Engineer: An exposed methionine lies among leucines and charged residues on a helical face of our target, the 3'-5' exoribonuclease Rv2179c-like domain-containing protein from Kochitakasuvirus.

The target sequence is: MAKQIPTELSIDLETLGTSVESVILSVAMVTSTGEKFHIAIDPSEQIAAGRKVDASTIMWWLGPGAGEPARGAMTELMAKRKYGMEDAKLEIMSFLDGVLKKNPRVRVWGNSPSFDCEMLANFLGCKPWLFFNERDVRTARMVVGRTQASTGHDALADAEAQLTDAMRFIEVADKEARK

The starting minibinder, our first template, is: DEEEEIFADDEEARAYIEELRALGSWDEIAAFLEEVAEKDPKRYKRYFKALRRLARYFANRRVLKLLKKGPVSYRLAAWLFAHLFRRLRRREAR

This is the structural model for those sequences.
Amino acid sequence: MAKQIPTELSIDLETLGTSVESVILSVAMVTSTGEKFHIAIDPSEQIAAGRKVDASTIMWWLGPGAGEPARGAMTELMAKRKYGMEDAKLEIMSFLDGVLKKNPRVRVWGNSPSFDCEMLANFLGCKPWLFFNERDVRTARMVVGRTQASTGHDALADAEAQLTDAMRFIEVADKEARK
Amino acid sequence: DEEEEIFADDEEARAYIEELRALGSWDEIAAFLEEVAEKDPKRYKRYFKALRRLARYFANRRVLKLLKKGPVSYRLAAWLFAHLFRRLRRREAR
């Protein structure tokens, strides 16, 4: 029963900037019941629509900050799952609706939500989840530490690692609340 | 007025669409449709039919495919309305 109702949703974005209006290259989402979402988004339509690109972020992608595994993962995703801007919004909204139908109070985890949640909401033109259920993986990791990512080097692997740490944090917090 | 052309044969549906357009934002449309879906499911179905008609007018194959699976939640319906209203405004502003 609990595994059929998602309680947690982890979001990770890959972007060409850090502002709310930045170009989004990929969106990954993973639920506590195992549903997964992972797409790339064409940057050219977004730029034409006025979404922002930061030079420092471009240089991060080109240099040792991102590294070859992350660049390779992005290239592979773009080759297999790239969407135009408006089709991407529809795919994202459809996935979110599927989650929210089952649990309108799902907790939404970002690293941090001021980055992932705000940028995604700006991209969509709405925030379909409840804002007070946003949670920060960074805060959780202060308590439970950071799960080593598997062999993945992309937003999906990161979203899965974030979810793992979030669920470990919830277990600790629930235990403390019971005393 | 393209809304007038789209709903020329259904004044009631046109009135429903004008009402939703006046709300403006996703938040307002979603709150409205949530209440309608809960309190008056028959009226909600008429909004859903109007949404499908709008999607057909724009020949949006991906949206039409989604709507063929059955009723969508008020959240997704509101988002689709806001999306299609934005397209209507662009055509009318031309």
């Amino acid at each position: 029963m609990a595994k059929q109702i998602p309680t947690e949703l982890s979001i990770d974005l890959e972007t060409l900037g850090t502002s709310v209006e930045s170009v989004i290259l990929s969106v990954a989402m993973v639920t506590s019941t195992g549903e997964k979402f992972h797409i790339a988004i064409d940057p050219s339509e977004q730029i034409a629509a006025g979404r922002k690109v930061d030079a420092s972020t471009i240089m991060w992608w080109l240099g040792p900050g991102a590294g070859e595994p992350a660049r390779g993962a992005m290239t592979e995703l773009m080759a297999k799952r790239k969407y135009g801007m408006e089709d991407a919004k529809l795919e994202i909204m459809s996935f979110l609706d599927g989650v929210l139908k089952k649990n309108p109070r799902v907790r939404v985890w970002g690293n941090s939500p001021s980055f992932d949640c705000e940028m995604l909401a700006n991209f969509l033109g709405c925030k379909p989840w409840l804002f007070f259920n946003e949670r920060d993986v960074r805060t959780a990791r202060m308590v439970v530490g950071r799960t080593q990512a598997s062999t993945g080097h992309d937003a999906l692997a990161d979203a899965e690692a974030q979810l793992t740490d979030a669920m470990r944090f919830i277990e600790v917090a629930d235990k403390e609340a019971r005393k | 007025d393209e809304e007038e052309e789209i709903f020329a044969d259904d004044e009631e549906a046109r009135a429903y669409i004008e009402e939703l357009r006046a709300l403006g934002s996703w938040d307002e449309i979603a709150a409205f449709l949530e209440e309608v879906a809960e309190k008056d499911p028959k009226r909600y179905k008429r909004y859903f039919k109007a949404l499908r008609r709008l999607a057909r007018y724009f020949a949006n194959r991906r949206v039409l495919k989604l709507l063929k699976k059955g009723p969508v939640s008020y959240r997704l319906a509101a988002w689709l309305f806001a999306h299609l209203f934005r397209r209507l405004r662009r055509r009318e502003a031309r």

How should I read the results?

Analyst: Every structure here is modelled, so every effect on binding is a prediction, not a measurement.

Engineer: The first candidate changes R to K at position 62 and L to K at position 76. Binder R62 touches target L90 and forms salt bridges with D87 and E91, while binder L76 rests on target M93 and D97. What happens?

Analyst: A large predicted loss, with no reliable binding pose. Lysine may bridge two acids less well than arginine, or its charge may suit M93 poorly. The pair leaves either possible.

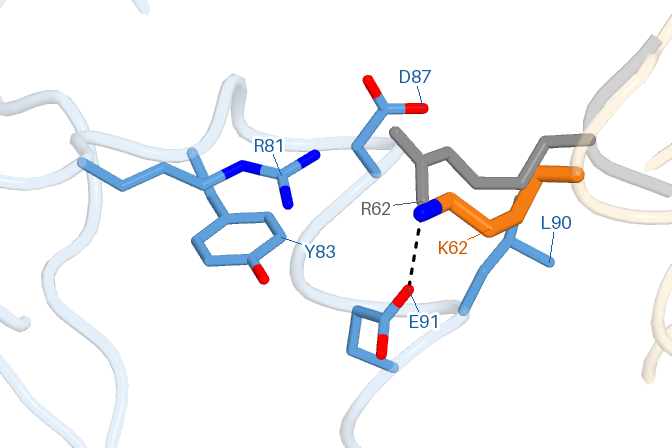
R to K at position 62 near target D87, L90 and E91, with the old side chain gray, the new one orange and target residues blue. Only one of the repeated predictions is pictured each time, with dashes for its possible hydrogen bonds; the description keeps to bonds found in a majority of the models.

Engineer: What about R to L at position 75? That arginine lies against target L100.

Analyst: It is far inferior by the score and finds no dependable placement. Leucine could plausibly pack against leucine, so arginine's charge or reach probably matters.

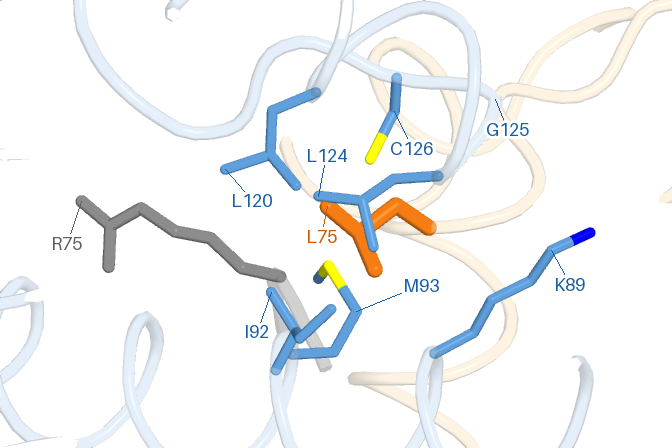
R to L at position 75, overlaid on the earlier design's pose, with target M93, L124 and C126.

Engineer: Take R to F at position 62, where arginine pairs with target D87 and E91, and L to V at position 76, beside target M93 and D97.

Analyst: This is a much poorer predicted binder, and its pose is uncertain. Phenylalanine cannot form salt bridges and valine has less reach, so either could contribute.

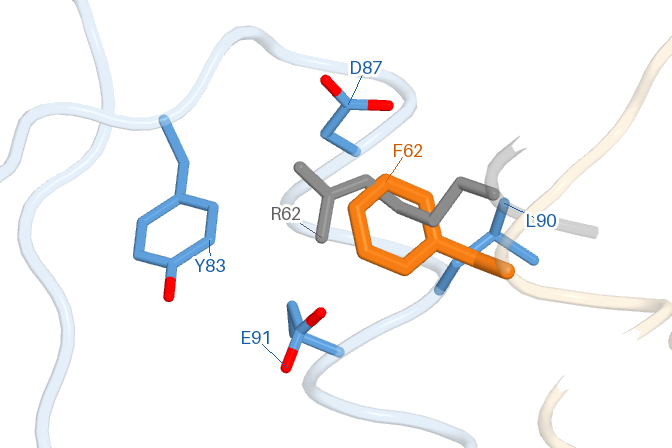
R to F at position 62, with target D87, L90 and E91.

Engineer: And W to H at position 79 with R to E at position 87? Binder W79 covers target K89, L90 and M93 and hydrogen bonds to the L124 backbone. Binder R87 has no lasting contact.

Analyst: The modelled interface deteriorates sharply, leaving no trustworthy pose. Histidine offers less nonpolar surface, a likely cost, though the charge reversal may share the blame.

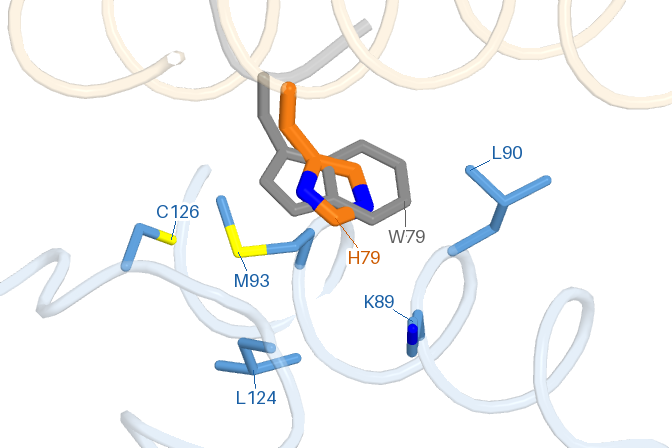
W to H at position 79, with target K89, L90, M93 and L124.

Engineer: Consider W to Y at position 26 and L to M at position 76. The tryptophan lies along the target loop of C126, K127 and P128, and the leucine meets target M93 and D97.

Analyst: A predicted gain, and this becomes the template. Binder Y26 keeps C126 and P128, and binder M76 adds target S94, although binder R62 leaves target L90. Flexible methionine may fit the helix surface better, but neither substitution can be credited alone.

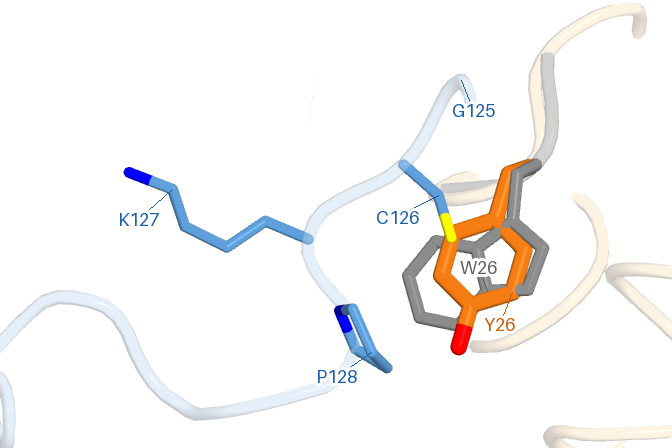
W to Y at position 26, with target C126, K127 and P128.

Engineer: Next is R to W at position 75. In this template, the arginine forms a salt bridge with target D97, packs against L100 and hydrogen bonds to its backbone.

Analyst: The candidate is predicted to bind far more weakly. Tryptophan touches target L100 and P128 but loses both polar interactions, which added bulk apparently cannot replace.

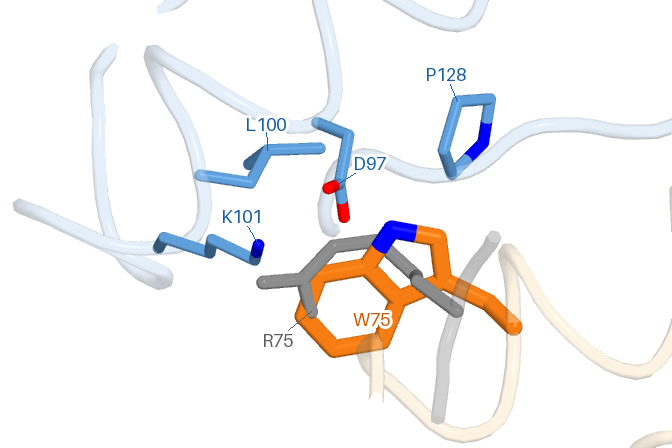
R to W at position 75, with target D97, L100 and P128.

Engineer: How does H to Q at position 83 fare? The binder's histidine hydrogen bonds to target E86.

Analyst: It is superior by the score and is carried forward as the template. Glutamine only grazes target E86, K89 and L124, and binder R75 loses its backbone hydrogen bond. The contacts do not explain the gain.

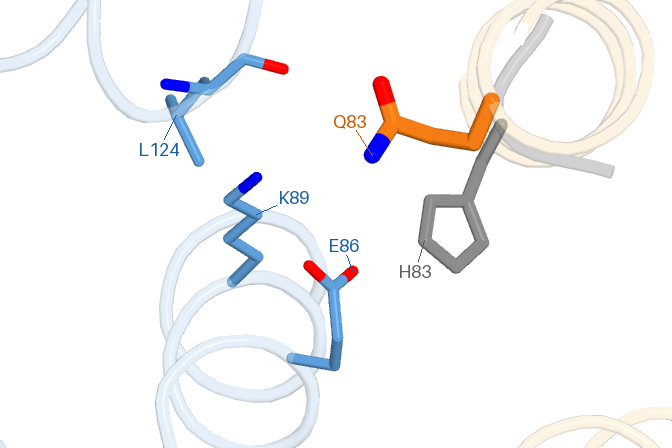
H to Q at position 83, with target E86, K89 and L124.

Engineer: Suppose R to L at position 75 is made on this template, where arginine pairs with target D97 and touches L100.

Analyst: The predicted loss is large. Leucine keeps L100 but gives up the salt bridge. Together with the tryptophan result, that suggests nonpolar contact is not enough here.

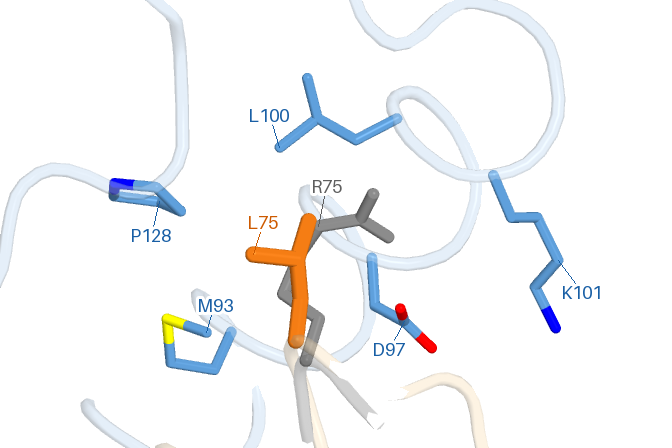
R to L at position 75, with target D97 and L100.

Engineer: What of W to Y at position 79 plus A to F at position 82? The tryptophan spans target K89, L90 and M93 and bonds to the L124 backbone. The alanine has no regular partner.

Analyst: That is a poorer predicted binder. Tyrosine keeps M93 and the hydrogen bond and reaches target C126, but loses K89 and L90. Phenylalanine meets target G125. Reduced helix coverage may hurt, as may the added bulk.

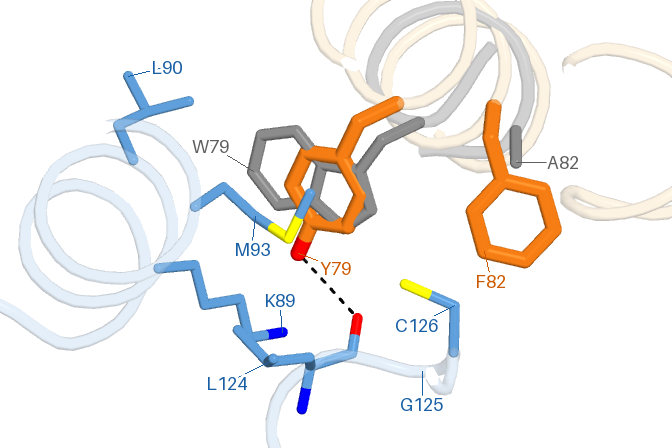
W to Y at position 79 and A to F at position 82, with target L90, M93, L124 and G125.

Engineer: Now pair N to S at position 60, a binder loop residue with no stable contact, with W to Y at position 79, taking the same tryptophan off target K89, L90, M93 and L124.

Analyst: Predicted binding is essentially unchanged, so the template stays. Serine brushes target D87, and tyrosine contacts target M93 and C126 without the hydrogen bond. Binder V63 picks up target L90 and binder R75 regains its backbone bond, which may compensate.

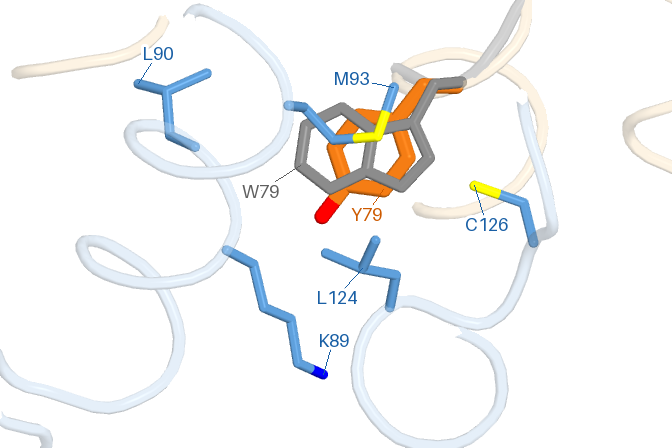
W to Y at position 79, with target M93, L124 and C126.

Engineer: And A to R at position 8 with L to V at position 20? Neither binder residue consistently touches the target.

Analyst: The candidate is about level by the score and is not kept. Neither new side chain engages the target, which probably explains it.

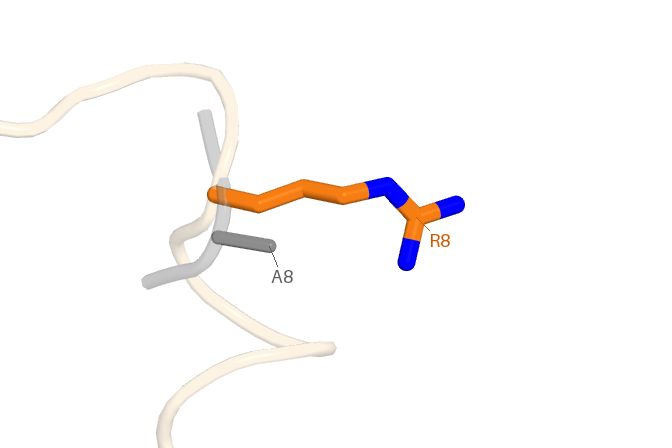
A to R at position 8, with no target residue near enough to draw.

Engineer: What follows from Y to L at position 26? The tyrosine now rests on target C126.

Analyst: The modelled interface deteriorates greatly. Leucine still touches C126, and binder S73 meets target K101, but binder R75 loses its salt bridge to D97. Position 26 may influence how the rest of the binder sits.

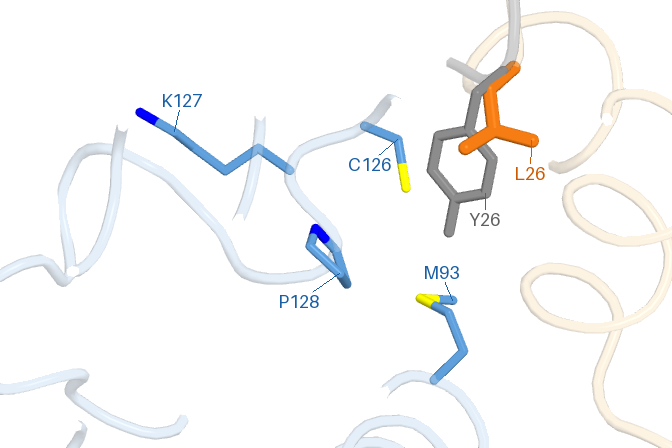
Y to L at position 26, with target C126, K127 and P128.

Engineer: Its neighbor has no persistent target contact. What does D to E at position 27 do?

Analyst: Predicted binding hardly moves, and the template stands. The longer acid just skims target K127, probably too lightly to matter, while binder M76 loses target S94.

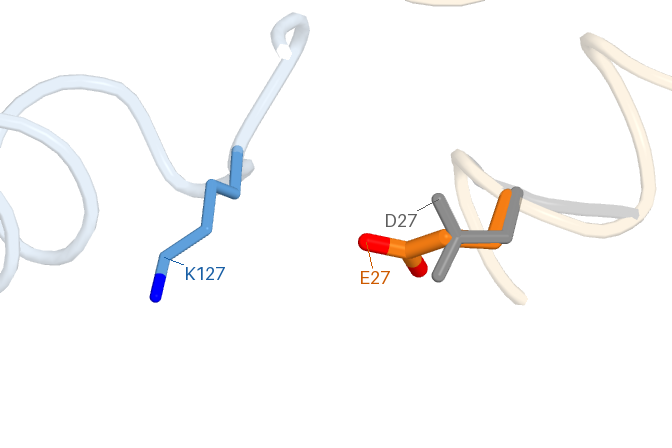
D to E at position 27, with target K127.

Engineer: Then Y to F at position 26, removing the hydroxyl from the ring beside target C126?

Analyst: It is predicted to bind much more weakly. Phenylalanine keeps C126, but binder R75 abandons target D97 and L100 for the K127 backbone. Tyrosine and tryptophan both carry a polar group that leucine and phenylalanine lack. That may matter, though no hydrogen bond from position 26 to the target appears.

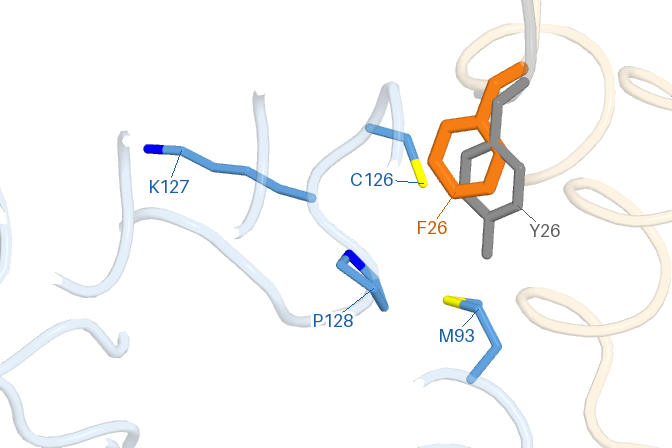
Y to F at position 26, with target C126, K127 and P128.

Engineer: How about M to K at position 76? The binder's methionine sits against target M93 and S94.

Analyst: By the score it is far inferior. Lysine hydrogen bonds to target S94 and touches D97 but leaves M93, and binder R62 loses its bridge to target E91. A polar bond seems a poor exchange for covering M93.

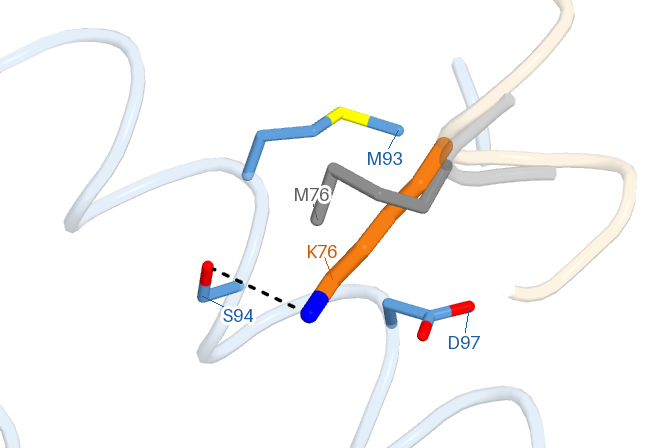
M to K at position 76, with target M93, S94 and D97.

Engineer: Take Y to P at position 74, which has no sustained contact, with W to Y at position 79, replacing the ring that meets target K89, L90, M93 and L124.

Analyst: That brings a predicted loss. Proline stays clear of the target, and tyrosine touches only target M93 and C126. Lost coverage or proline's backbone constraint could be responsible, since tyrosine is never tested alone here.

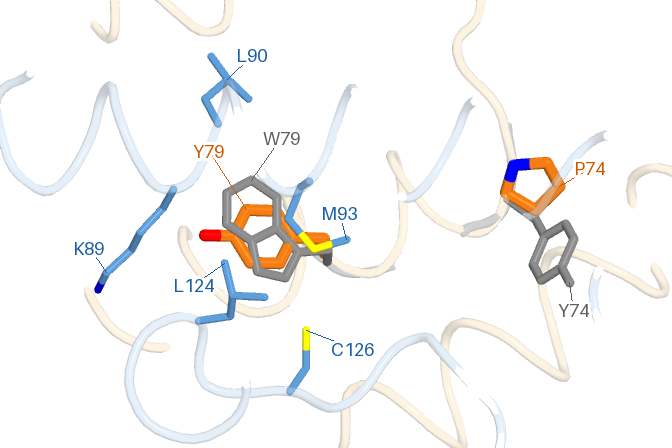
W to Y at position 79 and Y to P at position 74, with target L90, M93 and C126.

Engineer: Which design comes out best, and what does this target want?

Analyst: The best has W to Y at position 26, L to M at position 76 and H to Q at position 83. It is a better predicted binder than the start, with a confidently modelled interface.

Its sequence is: DEEEEIFADDEEARAYIEELRALGSYDEIAAFLEEVAEKDPKRYKRYFKALRRLARYFANRRVLKLLKKGPVSYRMAAWLFAQLFRRLRRREAR

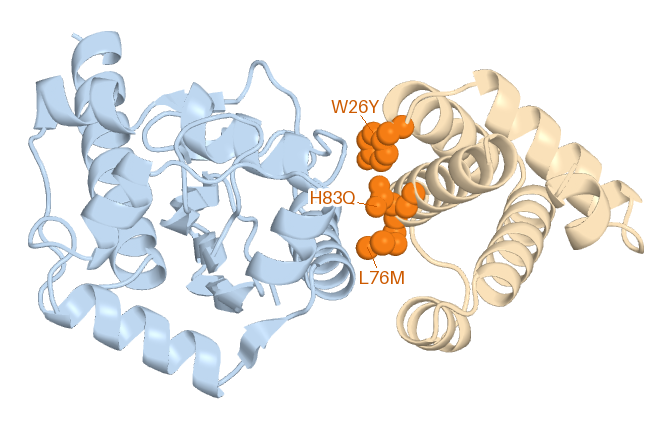
The final complex, with the target pale blue, the binder pale orange and the changed side chains as orange spheres.

Analyst: The predictions favor a nonpolar center flanked by salt bridges. Binder M76 and W79 cover target M93, with the tryptophan also reaching K89, L90 and the L124 backbone. On one side, binder R62 pairs with target D87 and E91. On the other, binder R75 and S73 engage target D97. Tyrosine suits binder position 26 beside target C126, and glutamine is favored over histidine at binder position 83.

They argue against leucine or tryptophan at binder position 75, lysine at 76, and leucine or phenylalanine at 26. Keeping R62 and W79 also looks prudent, although they are only replaced alongside other substitutions.